Biochemist: Let's start from a nanobody, a single antibody domain, set against CTA2 subfamily 1 protein from Sebaldella. Both chains are numbered straight through from their first residue.

Target sequence: MLENIKSKKITGKKIRTNNNKIDEIISLWKEVPTLGLSGDIYAVYYNYESDFNGDFDFLIGSENSALKDFADIKEGKYMIWTADSQDAVGSAWQKIWNTELDRAYESDFEVYSQDGSIKIFIGIK

Starting binder sequence: QVKLEESGGGSVQAGGSLRLSCAASGHISSLSIMGWFRQVPGKEREGVARIFKLVSGTWYADSVRDRFTISQDNAKNTVYLQMNSLKLEDTAIYYCTLFPRVTSWEPSPDSVWGQGTQVTVSS

Predicted structure:
Amino acid sequence: MLENIKSKKITGKKIRTNNNKIDEIISLWKEVPTLGLSGDIYAVYYNYESDFNGDFDFLIGSENSALKDFADIKEGKYMIWTADSQDAVGSAWQKIWNTELDRAYESDFEVYSQDGSIKIFIGIK
Amino acid sequence: QVKLEESGGGSVQAGGSLRLSCAASGHISSLSIMGWFRQVPGKEREGVARIFKLVSGTWYADSVRDRFTISQDNAKNTVYLQMNSLKLEDTAIYYCTLFPRVTSWEPSPDSVWGQGTQVTVSS
């Protein structure tokens, strides 16, 4: 599903990583209960070196945290996938990587809503 | 609403092992934390072990570290507590818990609790 998204600032904890270092992404997720986040949880991929094969910044945060690191979700067009479980998130990313999308590679993000729903937003040119 | 059902409690001699199970009914978010608290009569409940379901991240009280292992089976919506090298001081009522949100390793008012299962360790 395609939507226009307004810009948004997410504060949280950031690492620099890539898709071949999944253990670093998992390690940041394991810290989440200690971060003091509230409301919807955002996982943001940004500051891409190149495409999904390169390095990027990865931040986990919320709209209302007091943490110092931040990610600016860019205003623009996004293709949206909905997932109803953790396994569906992985499957959605596999589909995204195998789909011919005109990706912007500015900011991409996942929203883990308080109701348990998960959405993945992929920026499109 | 989620309901929690514990099983696996009982009596065992010191040095023995037990495995507790907690089956959850209803929808469980991947951002949930499930785990175990225990209570000795007359004392406050204390945390034992917890698992962050999304990534299987774990937390253990110092008193049980390296003796107890928490794990999960997502297909059965169940968490397990393997208790090895049991000591007399591990005697307590063990409660399964669910924190529906991942905002803290500590319980909150919206946390769900099981009915409890007795573990008794004898010499």

How does the starting design sit?

Structural biologist: Mostly through its first two loops. In CDR1, the binder's S30 rests on the target's Q86, L31 on I41 and Y112, and I33 on P33. In CDR2, F52 covers W29 and P33, L54 covers W29 and Q86, and V55 covers W29 and K30. L54 also hydrogen-bonds to Q86 through its own backbone. CDR3 adds V102 on V32 and P33, and W105 on P33. All of this, poses and outcomes alike, is computer prediction; nothing here has been measured at the bench.

Biochemist: Take L54D/S104Q/W105R first. The swaps put an acid in CDR2, and a longer polar side chain and a base in CDR3. L54 touches W29 and Q86, W105 packs against P33, and S104 only grazes P33. Does the design gain or lose affinity against the starting design, our first incumbent?

Structural biologist: It is predicted to lose affinity, so the incumbent stays. The model gives no reliable placement for the new side chains. Two greasy residues become charged at once, which probably costs nonpolar contact, but the trio can't tell us which swap matters most.

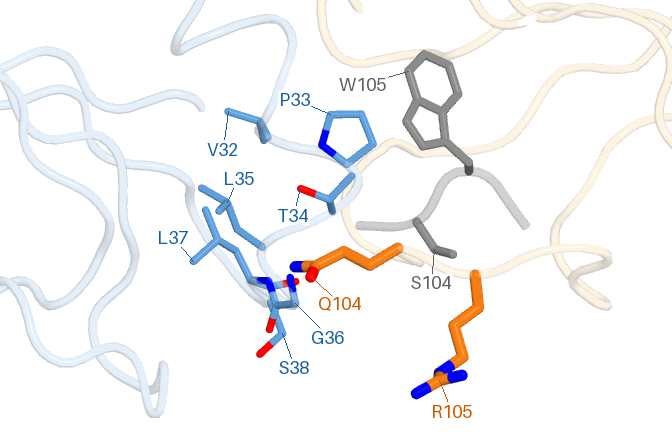
W105R and S104Q, laid onto the earlier design's pose, near the target's V32, P33, T34, L35, G36, L37 and S38; old side chains are gray, new ones orange and target residues blue. Each close-up shows one of several predicted models, with close polar atoms joined by dashes; the discussion ignores those that don't recur across predictions.

Biochemist: Now L31A in CDR1, which trims a side chain lying on the target's I41 and Y112. How does it fare?

Structural biologist: About equally, by prediction, and the incumbent is unchanged. A31 has no trustworthy modelled contacts. The likely reading is that this leucine's bulk contributes little in this version of the interface.

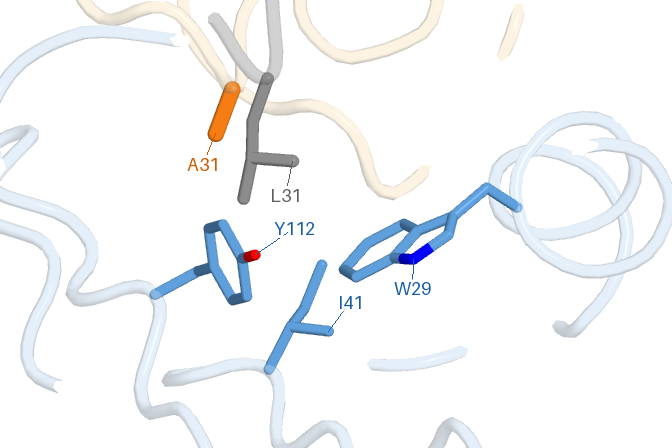
L31A beside the target's W29, I41 and Y112.

Biochemist: Next is I33L, also in CDR1. I33 packs against the target's P33, and the swap only changes the shape of the side chain. Does it damage binding?

Structural biologist: It doesn't; predicted binding is stable, and we keep the incumbent. L33 makes only light contact with P33. Both residues are nonpolar and similar in size, which may be why the looser fit costs nothing visible.

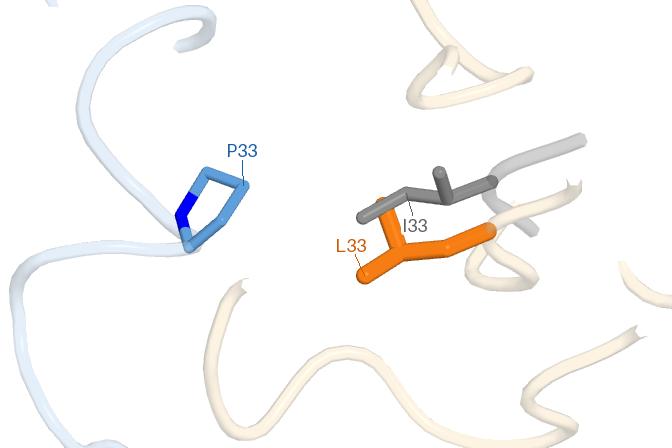
I33L beside the target's P33.

Biochemist: R101S, in CDR3, replaces a long, positive side chain with a small, neutral one. R101 has no lasting contact with the target. Does the swap weaken the interaction?

Structural biologist: No, the predicted interaction is essentially unaffected, and the incumbent holds. S101 finds no lasting contact either. Elsewhere, L31 lets go of I41. With nothing steady to lose at 101, a flat result seems reasonable.

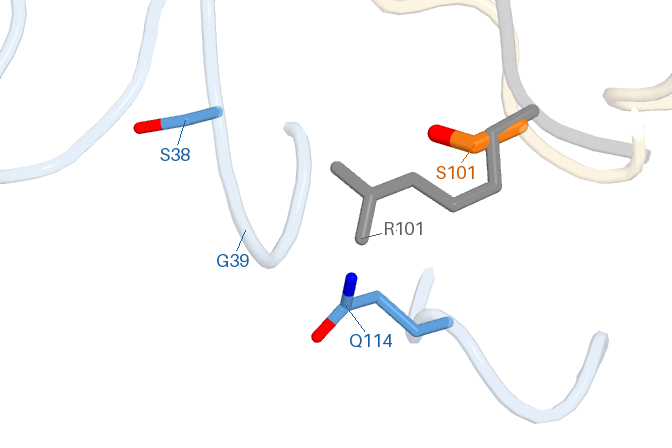
R101S, with the target's S38, G39 and Q114.

Biochemist: L54D comes up again, this time alone. L54 lies on W29 and Q86, with that backbone hydrogen bond to Q86. Is the swap likely to strengthen binding?

Structural biologist: No, it probably weakens it, so the incumbent remains. D54 has no dependable modelled position. A negative charge is likely a poor replacement for a greasy side chain beside the target's W29. This also shows that L54D is harmful by itself, without the CDR3 swaps.

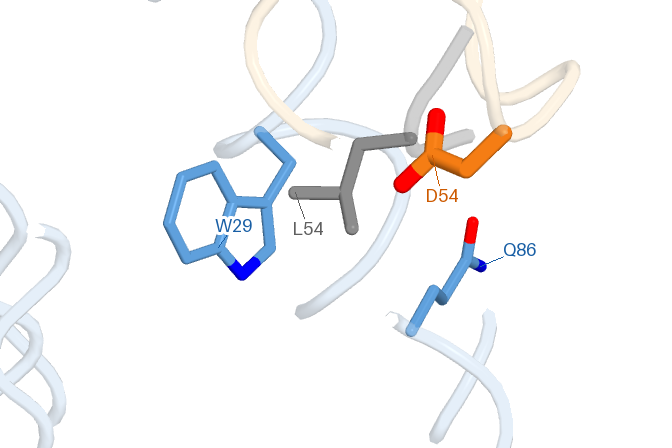
L54D, laid onto the earlier design's pose, with the target's W29 and Q86.

Biochemist: Then S30P in CDR1. S30 sits against the target's Q86, and proline brings a rigid, less polar ring. If the incumbent acquires it, which way does binding move?

Structural biologist: Probably nowhere; the prediction stays flat and the incumbent is kept. P30 holds Q86 and adds I118, while L54 loses its packing on Q86. The gain and the loss may offset each other.

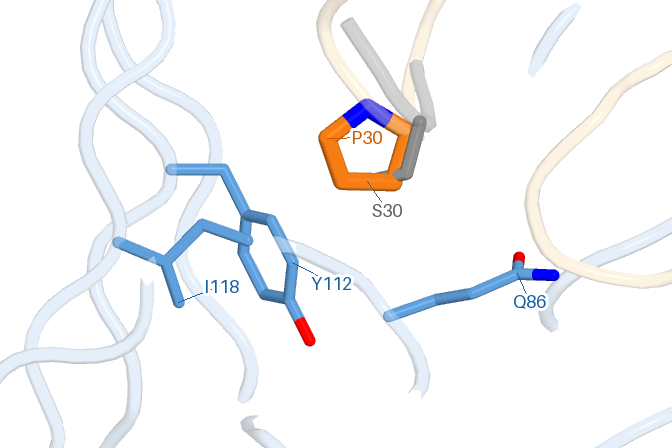
S30P near the target's Q86, Y112 and I118.

Biochemist: Now L54N/G57R/T103N. Besides L54 on W29 and Q86, G57 skims the target's K30, and T103 skims P33, L37 and S38. Does this design gain or lose affinity?

Structural biologist: It loses affinity in the prediction, and the incumbent stands. None of the three new side chains is placed with confidence. Polar N54 may suit W29 poorly, and R57 brings positive charge near a lysine, but the swaps arrive together and the blame can't be divided.

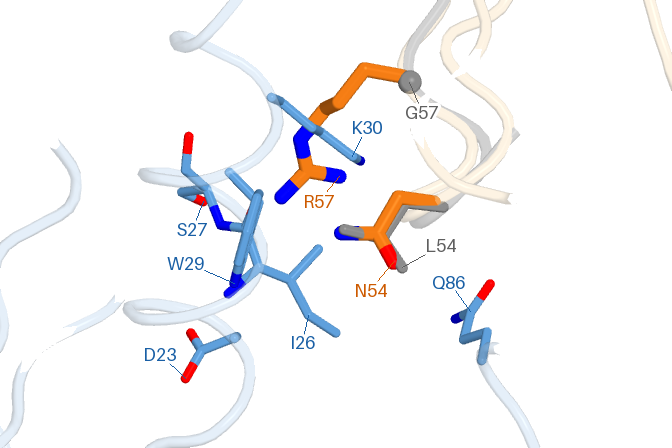
G57R and L54N, laid onto the earlier design's pose, with the target's D23, I26, S27, W29, K30 and Q86.

Biochemist: L54G removes the side chain at 54 altogether, where leucine covers W29 and Q86. How does it fare?

Structural biologist: Worse, according to the model, so there is no change of incumbent. G54 has no firm modelled contacts. Glycine carries no charge, so the likely problem here is simply the missing nonpolar bulk.

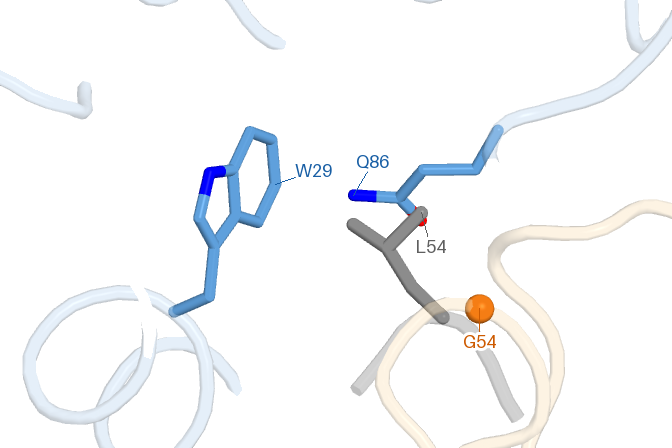
L54G beside the target's W29 and Q86.

Biochemist: F52Y/G57S/S104R is another trio. F52 packs on W29 and P33, G57 brushes K30, and S104 brushes P33. Does the combination damage binding?

Structural biologist: It does; predicted binding suffers, and the incumbent is retained. The new side chains can't be placed reliably. All three swaps add polarity, which may not suit this surface, but no single one can be held responsible.

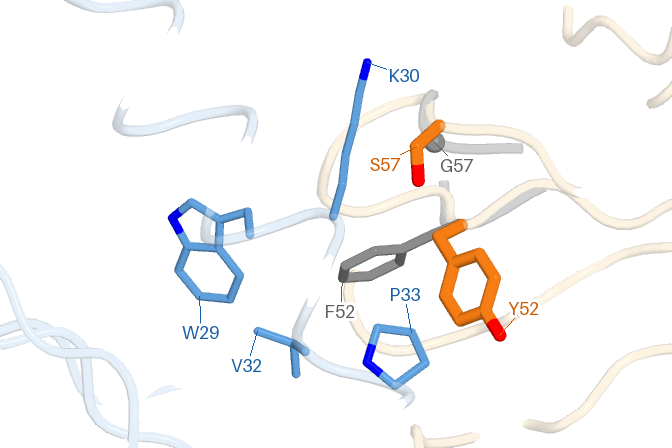
F52Y and G57S, laid onto the earlier design's pose, with the target's W29, K30, V32 and P33.

Biochemist: What about G57A alone? It adds one methyl group in CDR2, where glycine barely meets the target's K30. Does it weaken the interaction?

Structural biologist: No, the interaction is predicted to tighten, and this design becomes the incumbent. A57 now packs against K30. The small extra nonpolar surface probably helps without crowding the lysine.

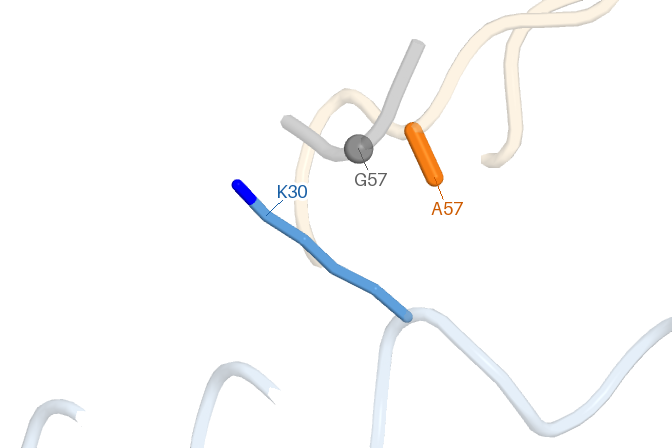
G57A beside the target's K30.

Biochemist: With A57 in place, I33E puts an acid in CDR1 where isoleucine packs on the target's P33. Is it likely to strengthen binding?

Structural biologist: No, it probably weakens it, and by a large margin. The A57 design remains the incumbent. E33 has no credible modelled placement. Leucine was tolerated here, so the likely trouble is burying a charge against a nonpolar proline.

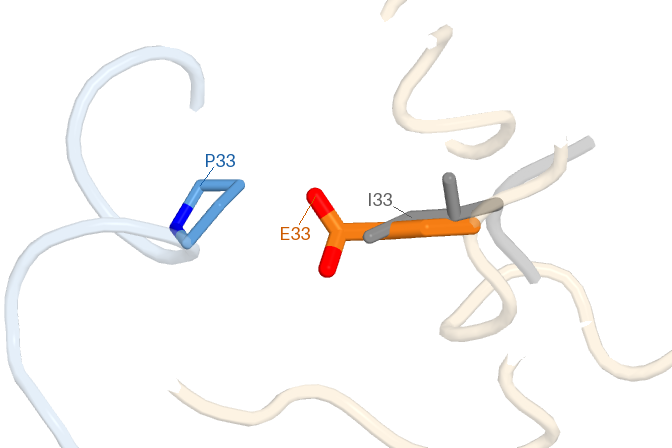
I33E beside the target's P33.

Biochemist: Next, S29T/S30P/T103S. In the incumbent, S29 has no steady contact, S30 lightly touches Q86 and I118, and T103 grazes P33, G36, L37 and S38. Which direction would binding move?

Structural biologist: Upward, most likely, and by a lot; this is the new incumbent. T29 packs on the target's G116, P30 on Q86 and G116, and S103 still only grazes the surface. Elsewhere, H27's side chain hydrogen-bonds to the backbone of D115, L54 reaches Y112, and F52 trades W29 for V32. Broader CDR1 contact is a plausible cause. S30P alone was flat in the earlier background, and the credit within the trio stays unresolved.

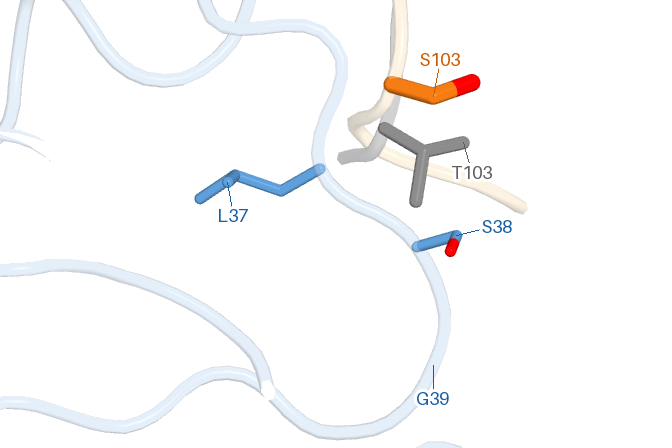
T103S near the target's L37, S38 and G39.

Biochemist: L54F, then, on top of those swaps. L54 now covers W29, Q86 and Y112, and phenylalanine is larger and aromatic. Does affinity rise or fall?

Structural biologist: The design is predicted to gain affinity, and it takes over as incumbent. F54 keeps all three contacts. Around it, P30 picks up I118, L31 picks up W29, and F52 returns to W29 but leaves V32. A broad aromatic face probably suits a patch containing W29 and Y112.

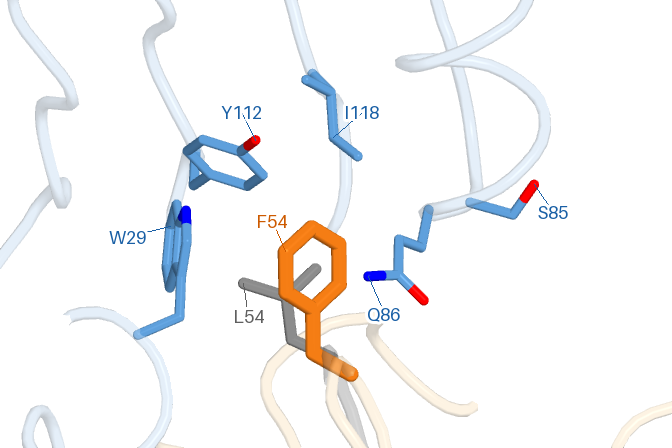
L54F with the target's W29, S85, Q86, Y112 and I118.

Biochemist: F99D swaps a large greasy residue for an acid in CDR3. F99 has no steady contact with the target. How does it fare?

Structural biologist: Better, in the prediction, so D99 is carried forward. Yet D99 makes no steady target contact either, and no other contact changes. The interface doesn't explain this gain.

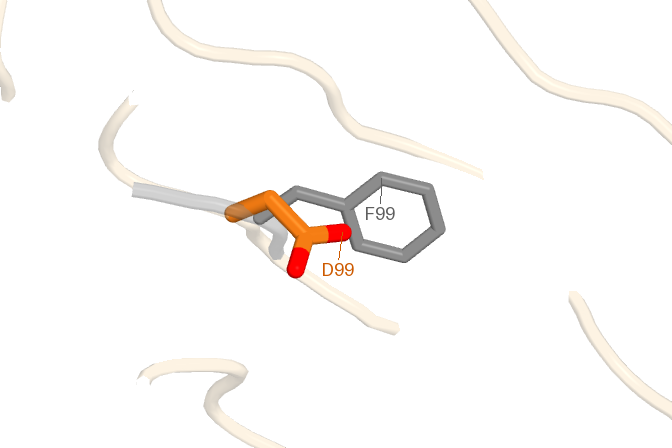
F99D, with no target residue close enough to be drawn.

Biochemist: Last, A57D. A57 packs on the target's K30, and the swap offers that lysine an opposite charge. Does it damage binding?

Structural biologist: It does; predicted binding suffers, and the D99 design keeps its place. D57 still packs on K30, and F54 even gains a backbone hydrogen bond to Q86. Those contacts don't account for the loss; opposite charge alone evidently isn't enough in the model.

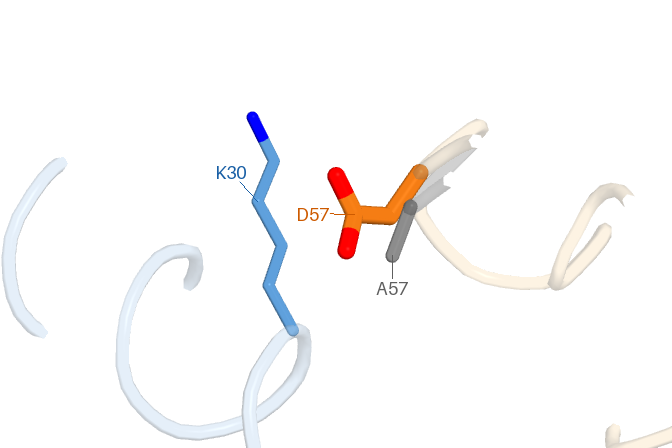
A57D beside the target's K30.

Biochemist: So which design finishes best?

Structural biologist: The one carrying S29T, S30P, L54F, G57A, F99D and T103S, predicted to be far better than the start.

Final binder sequence: QVKLEESGGGSVQAGGSLRLSCAASGHITPLSIMGWFRQVPGKEREGVARIFKFVSATWYADSVRDRFTISQDNAKNTVYLQMNSLKLEDTAIYYCTLDPRVSSWEPSPDSVWGQGTQVTVSS

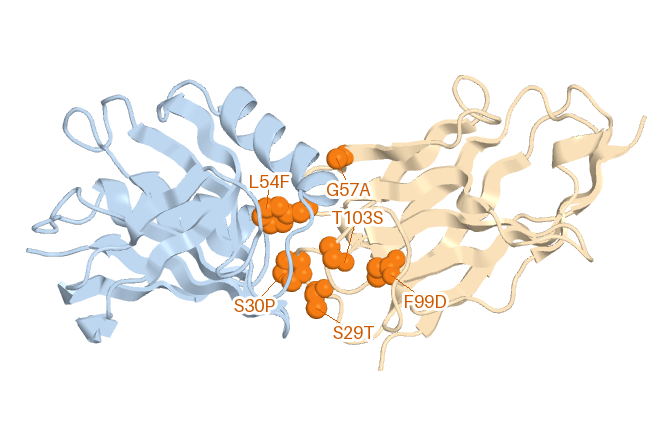
The whole final complex, with the target pale blue, the binder pale orange and the side chains that differ from the start as orange spheres.

Biochemist: What does this target want from a binder, then?

Structural biologist: The predictions favor a nonpolar CDR2 ridge. Position 54 lies on the target's W29, Q86 and Y112 and wants bulk, ideally aromatic; aspartate and glycine there each hurt alone. Position 57, facing K30, does best with small alanine, while aspartate is worse. Serine and arginine at 57 appeared only in losing combinations, so they remain doubtful.

Biochemist: And the other loops?

Structural biologist: In CDR1, position 33 needs an uncharged, nonpolar side chain against P33: isoleucine or leucine, never glutamate. T29 and P30 sit along G116 and I118 in the final design and look favorable as part of their trio, though neither is proven alone. L31 touches W29, I41 and Y112, but trimming it cost nothing in the original background. In CDR3, V102 and W105 cover V32 and P33. V102 was never varied, and W105R was tried only in company, so keeping both is the cautious choice. D99 helps for reasons the contacts don't show. Above all, avoid putting charge where the binder meets W29 or P33.